Designing a nanobody against a dienelactone hydrolase domain

A tryptophan on one of the target's helices is the landmark of this site, with leucines farther along the helix and a strand nearby. The target is a dienelactone hydrolase domain-containing protein from the Terrabacteria group, possibly one domain of it, and the binder is a nanobody. Every structure and binding effect here comes from computation, not measurement.

Target: MQHTAKVAVMGYCMGGALTVLAAVHVSELDAAVCWYGVPPEAAGDTSTIAIPFQGHFALNDAFFPIDQADALEAKLEAGNVTYECYRYEAQHAFGNENNDIYDPVATQQAWERSLAFLSTHLLANPTANP

Starting nanobody: QVQLQESGGGLVQPGGSLRLSCAASGRISSSDWNSWFRQAPGKEREFVAVANSARGIKFYADSVQGRFTVSRDDAKNTVYLQMNSLKPEDTAVYYCAILEQRGDFILGVYWGQGTQVTVSA

Backbone model:
């Protein structure tokens, strides 16, 4: 019989906030990765997230102040969500290479963590080395 | 269902060059993330490079910046890692990985089997 491929979402900034909302509202997703975005609390109850979630947040974020990420993590904890939240000494949009605030160290760490997380929670390539 | 096969590894002297290839069995899109990792004996797999053509992103680990270059050939469905000024610490098995992305959706993560690079002093 046909295997159903797993699917995740990954987004940045407003796209990151949308990724969080997708994790709340779209039951067909298998994982979500969010870079420096937090949706309004009224938009969805993140404690109900039933898929693995990974967040990457900037400590010095003027758009999404870090206390919003703290509140999000508290909801994930309260909901016993399978999650990872990482905080970087960086500013909003630290992963945008075309921005003066681009932070290559934070970006490398977030990328490595994103790829590892997605490799774990989507179907792994069977040719991956044991 | 993309299968990846690396090639181009081998034994080289310090200061030498190698070009690794990662041939894909399926179509590679400009929206995909094309990355390289390596693993030395007894160490964890570590990031080397990543590129996404549609997003205009190329990013390299500090240890290889200025010496390694990622490129691709759409007609051949192949991604390359050009490695110049090789050092003994570059000795590792090199893996390519492709993250298939369409819009915000990640449709798959594919890893190759690896190719050995040995830089012998």
């Amino acid at each position: 019989m046909q295997h159903t491929a797993k699917v995740a979402v990954m987004g940045y900034c407003m796209g990151g906030a949308l990724t969080v909302l997708a994790a709340v509202h779209v039951s067909e997703l298998d994982a979500a990765v969010c870079w420096y975005g937090v949706p309004p609390e009224a938009a969805g109850d993140t404690s109900t997230i039933a898929i693995p979630f990974q967040g990457h947040f900037a400590l010095n974020d003027a758009f999404f102040p870090i206390d919003q990420a703290d509140a999000l993590e508290a909801k994930l904890e309260a909901g016993n969500v399978t999650y990872e939240c990482y905080r970087y000494e960086a500013q909003h949009a630290f992963g945008n290479e075309n921005n003066d605030i681009y932070d290559p160290v934070a970006t490398q760490q977030a990328w490595e963590r994103s790829l590892a997380f997605l490799s774990t929670h989507l179907l792994a390539n069977p040719t991956a080395n044991p | 269902q993309v299968q990846l096969q690396e090639s181009g590894g081998g034994l080289v002297q310090p200061g030498g060059s190698l070009r690794l290839s990662c041939a894909a069995s399926g179509r590679i899109s400009s929206s995909d993330w094309n990355s390289w990792f390596r693993q030395a004996p007894g160490k964890e797999r570590e990031f080397v490079a990543v590129a996404n053509s549609a997003r205009g992103i190329k990013f390299y680990a500090d240890s290889v910046q200025g010496r390694f270059t990622v490129s691709r050939d759409d007609a051949k469905n192949t991604v390359y890692l050009q490695m110049n000024s090789l050092k003994p610490e570059d000795t590792a098995v090199y893996y390519c990985a492709i993250l298939e992305q369409r819009g915000d959706f990640i449709l798959g993560v594919y890893w190759g089997q690896g190719t050995q690079v040995t830089v012998s002093a």

Numbering runs sequentially along each chain, not by an antibody scheme. At the start, binder W33, S35, F47, V50 and L99 surround target W111, while the binder's CDR3 loop pairs its backbone with target A8 and M10. Each round mutates the parent, meaning the best design so far. All mutations are in the binder.

Problem 1. Would you keep the F59W/Y110W variant or drop it?

Solution. Drop it; predicted binding suffers badly. In the parent, CDR2 residue F59 rests against target P104 and Q108, while Y110 in CDR3 has no lasting contact. The variant cannot be placed reliably on the target. Both new rings are bulkier, but the loss cannot be assigned to either.

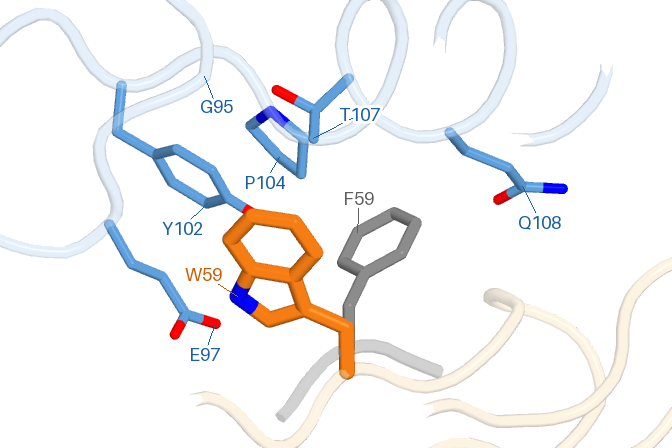
F59W laid onto the parent's pose near target P104, T107 and Q108, with the old side chain gray, the new one orange and target residues blue. Only one of the repeated predictions is pictured each time, with dashes for its possible hydrogen bonds; some don't hold up in repeat predictions, and the text doesn't count them.

Problem 2. Does S35I/D104K leave the target bound more firmly than the parent does?

Solution. No, much less firmly, by prediction. Binder S35 in CDR1 touches target W111, and binder D104 in CDR3 hydrogen-bonds to target M10, backbone to backbone. No dependable pose remains. Isoleucine adds bulk and lysine reverses a charge, and either might be responsible.

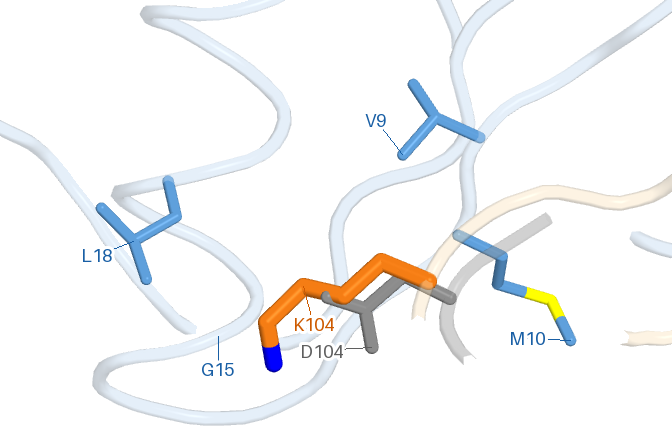
D104K beside target V9, M10, G15 and L18.

Problem 3. How should Y110Q rank against the parent?

Solution. Far below it in predicted binding, with no trustworthy pose. The contacts do not explain this, since binder Y110 has no steady partner on the target. The tyrosine may help shape CDR3, a job that glutamine, and perhaps the earlier tryptophan, cannot take over.

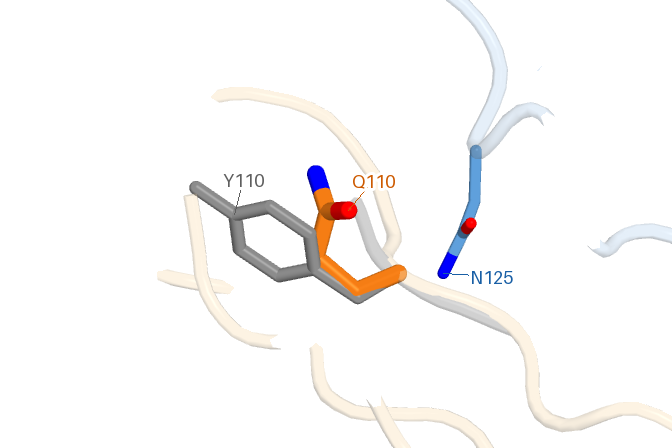
Y110Q laid onto the parent's pose near target N125.

Problem 4. Would you keep or drop W33Q/F105Y?

Solution. Drop it; modelled binding falls steeply. Binder W33 in CDR1 lies against target W111, and F105 in CDR3 sits among target V7, V9 and L29. The variant's placement is uncertain. Both mutations bring polar groups to greasy contacts, which plausibly costs something, though their shares are unknown.

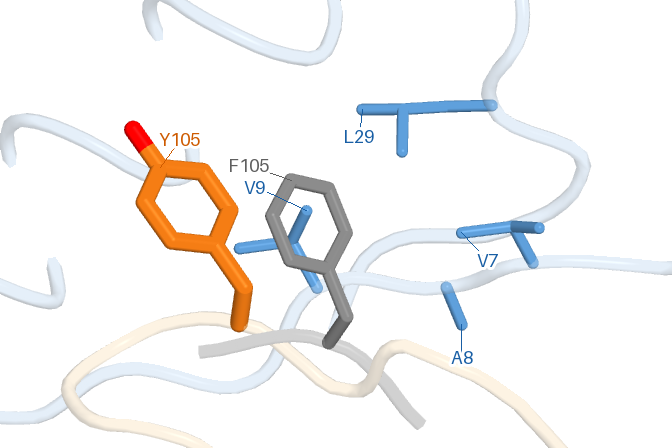
F105Y beside target V7, A8, V9 and L29.

Problem 5. Is the target held more firmly with F105G/V109I?

Solution. No, it is expected to be held far less firmly, and no reliable complex emerges. Glycine removes the binder ring that meets target V7, V9 and L29, and makes the loop more flexible. Isoleucine slightly enlarges V109, a CDR3 residue against target L118 and S119. Losing the ring is the more drastic change, but it is not tested alone.

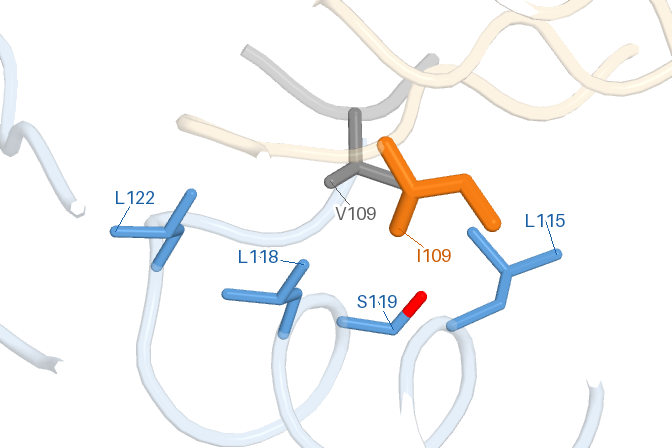
V109I laid onto the parent's pose near target L115, L118, S119 and L122.

Problem 6. Where does G56K/F105V rank against the parent?

Solution. Far below, according to the prediction, which finds no convincing pose. Binder G56 in CDR2 has no stable target contact, though a glycine can matter to a loop's turn. Valine keeps position 105 hydrophobic but may be too short to reach target V7, V9 and L29. Either mutation could be the cause.

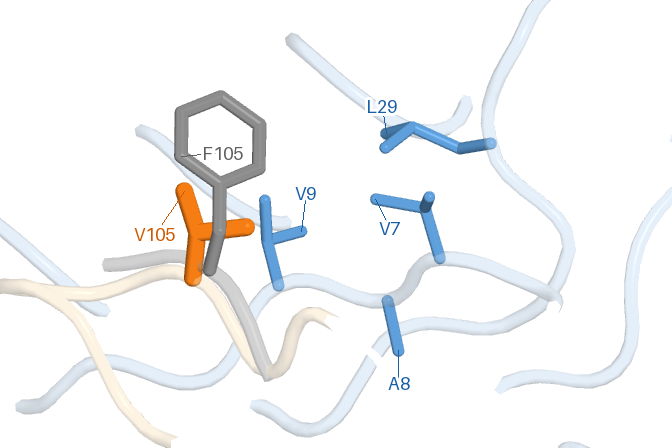
F105V beside target V7, A8, V9 and L29.

Problem 7. Should F59L/Q101E be kept or dropped?

Solution. Keep it; predicted binding improves, and this becomes the parent. In CDR3, Q101 only grazes target M10, whereas E101 forms a hydrogen bond with target Y12, a suitable partner for a carboxylate. Binder L59 meets target T107 and Q108, where phenylalanine meets P104 and Q108.

The whole pose also moves. Binder S35, F47 and V50 gain contact with target L115, while binder F37 loses it and F47 leaves target Q108 and W111. The new hydrogen bond is an attractive explanation, but the gain belongs to the pair.

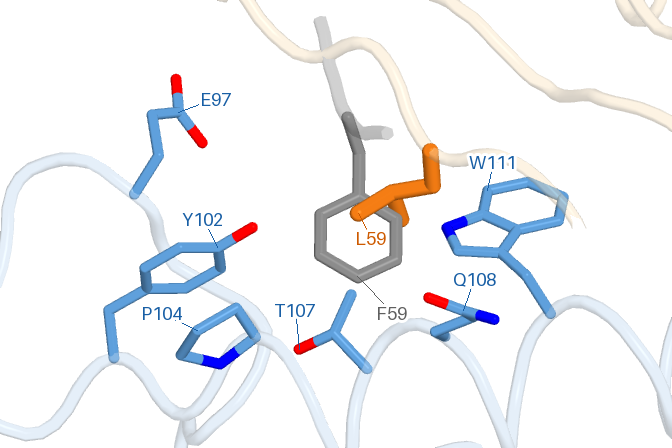
F59L beside target P104, T107, Q108 and W111.

Problem 8. Does F105M bind the target more firmly than this parent does?

Solution. Yes, more firmly in the model, so it is carried forward. In the shifted pose, binder F105 lies against target G15 and L18, and methionine keeps both partners. Its neighbor D104 gains contact with target Y12 and a hydrogen bond to the G15 backbone, while binder I106 loses target W111. A flexible, unbranched side chain may let the loop settle better against this helix.

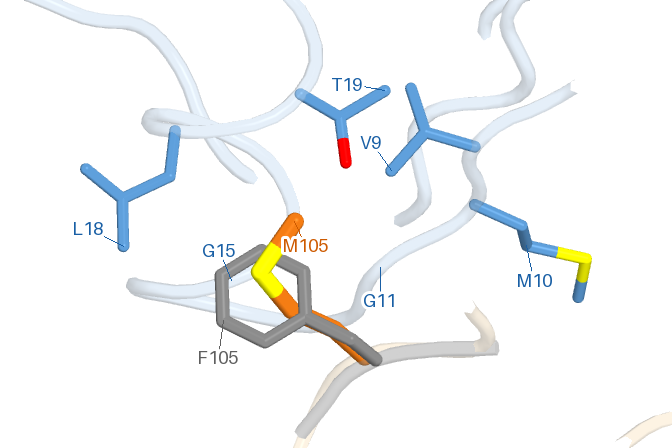
F105M beside target V9, M10, G15 and L18.

Problem 9. How does W33D/M105L rank against the parent?

Solution. Far below it in computed binding, with no credible pose. In the parent, binder W33 touches target W111 and hydrogen-bonds to target Y12; aspartate replaces its broad ring with a small charged group. Leucine puts a branch where M105 meets target G15 and L18. This round cannot separate the effects.

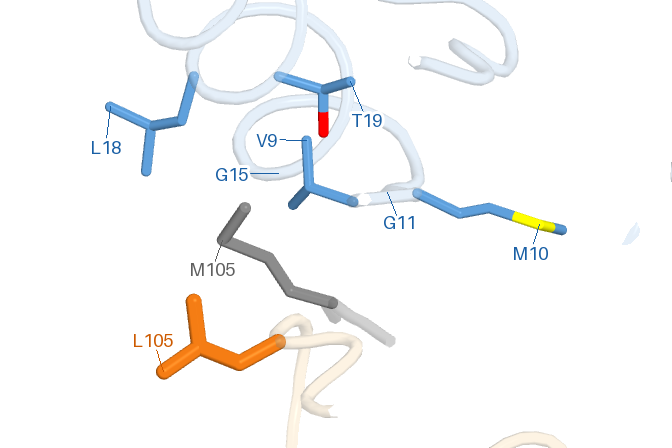
M105L laid onto the parent's pose near target G15, L18 and T19.

Problem 10. Would you keep or drop M105K?

Solution. Drop it; predicted binding is much worse, and the pose becomes unreliable. Lysine is long and flexible like methionine, but ends in a charge. The parent's contacts here, target G15 and L18, offer no opposite charge, so this spot probably needs a nonpolar side chain.

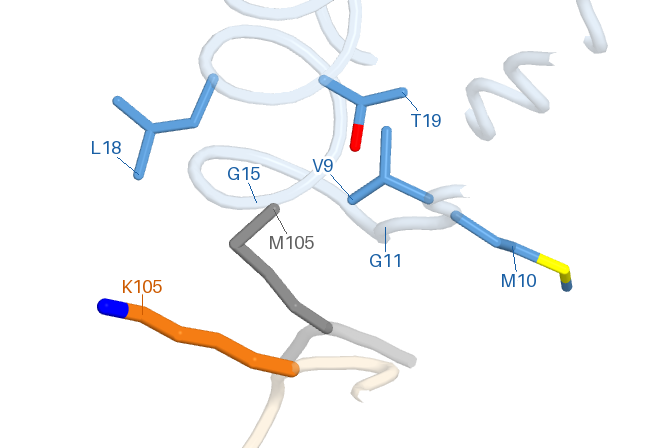
M105K laid onto the parent's pose near target G15, L18 and T19.

Problem 11. Does L59F/V109F leave the target more firmly bound?

Solution. Yes, it is predicted to, and it becomes the parent, with Q101E and F105M retained. Binder V109 touches only target L122, whereas F109 reaches A8, V9, L118 and L122, bridging strand and helix. The restored F59 adds target P104 and W111 to leucine's T107 and Q108.

Elsewhere, binder E101 settles against target Y12, I106 regains target W111 and L107 meets target V9, though binder W33 loses its hydrogen bond to Y12. Both rings seem to cover more hydrophobic surface, and neither can take sole credit.

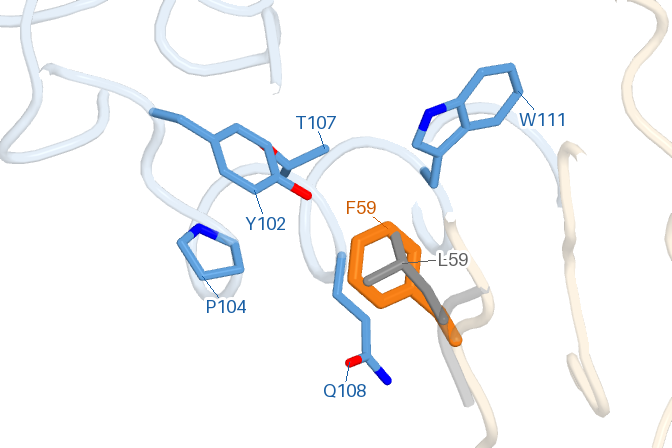
L59F beside target P104, T107, Q108 and W111.

Problem 12. How should F59W/D104P be ranked against the parent?

Solution. Far below it in expected binding, and without a dependable pose. Binder D104 lies against target Y12, pairs backbones with it and hydrogen-bonds to the G15 backbone. Proline has neither a backbone NH nor a carboxylate, so it could disrupt this network. Tryptophan may also crowd the helix from target P104 to W111, where binder F59 sits.

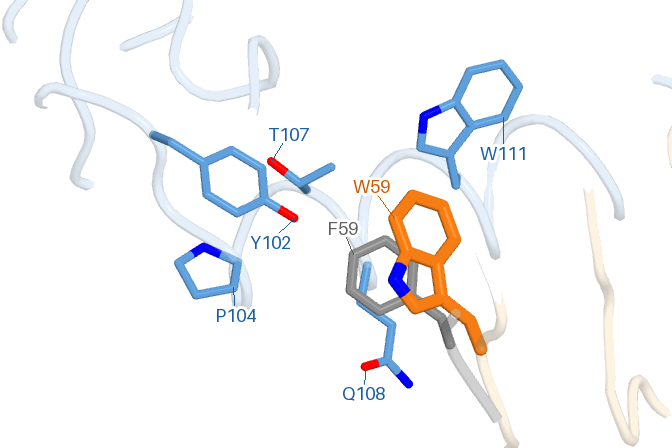
F59W beside target P104, T107, Q108 and W111.

Problem 13. Is I57F/F109W one to keep or to drop?

Solution. Drop it; modelled binding suffers heavily, and the binder has no clear placement. Binder I57 in CDR2 touches target E97, and F109 fits among target A8, V9, L118 and L122. Both side chains grow. Tryptophan may overfill its space, but I57F could equally contribute.

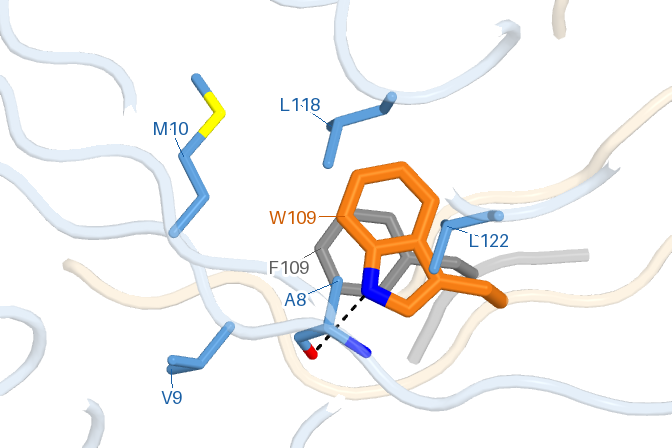
F109W beside target A8, V9, L118 and L122.

Problem 14. With W33D alone, is the target bound more firmly?

Solution. No, far less firmly by prediction, again with no reliable pose. In this parent, binder W33 contacts only target W111, so the loss suggests that a large nonpolar face matters there. That also fits the earlier glutamine variant. W33D might account for round 9 by itself, which leaves M105L unjudged.

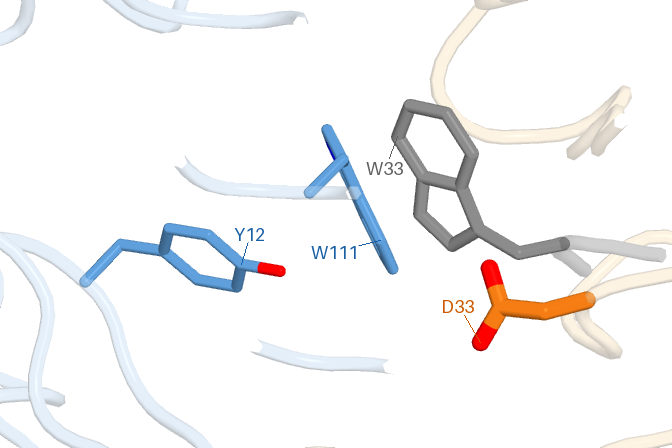
W33D beside target Y12 and W111.

Problem 15. Where would you rank F59W/F109R against the parent?

Solution. Far below it in predicted binding. The binder adopts a different pose, in which W59 meets target Q108, W111 and E112 but loses P104 and T107. R109 merely brushes target A5, giving up all of phenylalanine's hydrophobic partners.

Binder W33, F37 and L99 gain target L115, S119 and L122 respectively, while binder S35 and F47 lose target L115 and V50 loses target W111. A charge probably suits position 109 poorly, though F59W may share the blame.

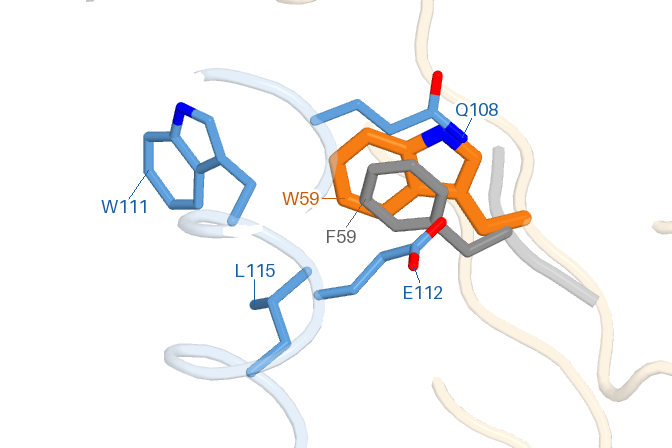
F59W beside target Q108, W111, E112 and L115, with the parent binder laid onto the new pose.

The best design comes from round 11 and differs from the start by Q101E/F105M/V109F. It is predicted to bind far better than the starting nanobody, and its modelled interface is confident.

Final nanobody: QVQLQESGGGLVQPGGSLRLSCAASGRISSSDWNSWFRQAPGKEREFVAVANSARGIKFYADSVQGRFTVSRDDAKNTVYLQMNSLKPEDTAVYYCAILEERGDMILGFYWGQGTQVTVSA

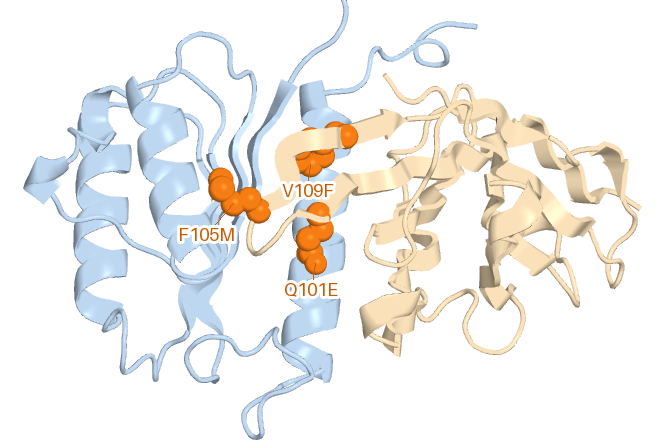
The whole final complex, with the target pale blue, the binder pale orange and the side chains that differ from the start as orange spheres.

The predictions favor a binder that covers the target's helix with largely nonpolar side chains. Binder W33, V50, F59, L99 and I106 gather around target W111, while framework residues F37, F47 and the binder's own W111 contact the stretch from target E112 to L123. At the edge, binder R55 forms a salt bridge with target E97.

Along the target's strand, they favor a CDR3 that pairs backbones through D104 and I106, with E101 hydrogen-bonded to target Y12. Position 105 does best with flexible, nonpolar methionine against target G15 and L18, and position 109 with phenylalanine between strand and helix, although E101 and F109 each arrive with a second mutation.

The clearest things to avoid, each predicted to be costly on its own, are aspartate at binder position 33, lysine at 105 and glutamine in place of Y110. Tryptophan at 59 or 109, arginine at 109 and replacements for D104 appear only in losing pairs, so the predictions argue against them less firmly.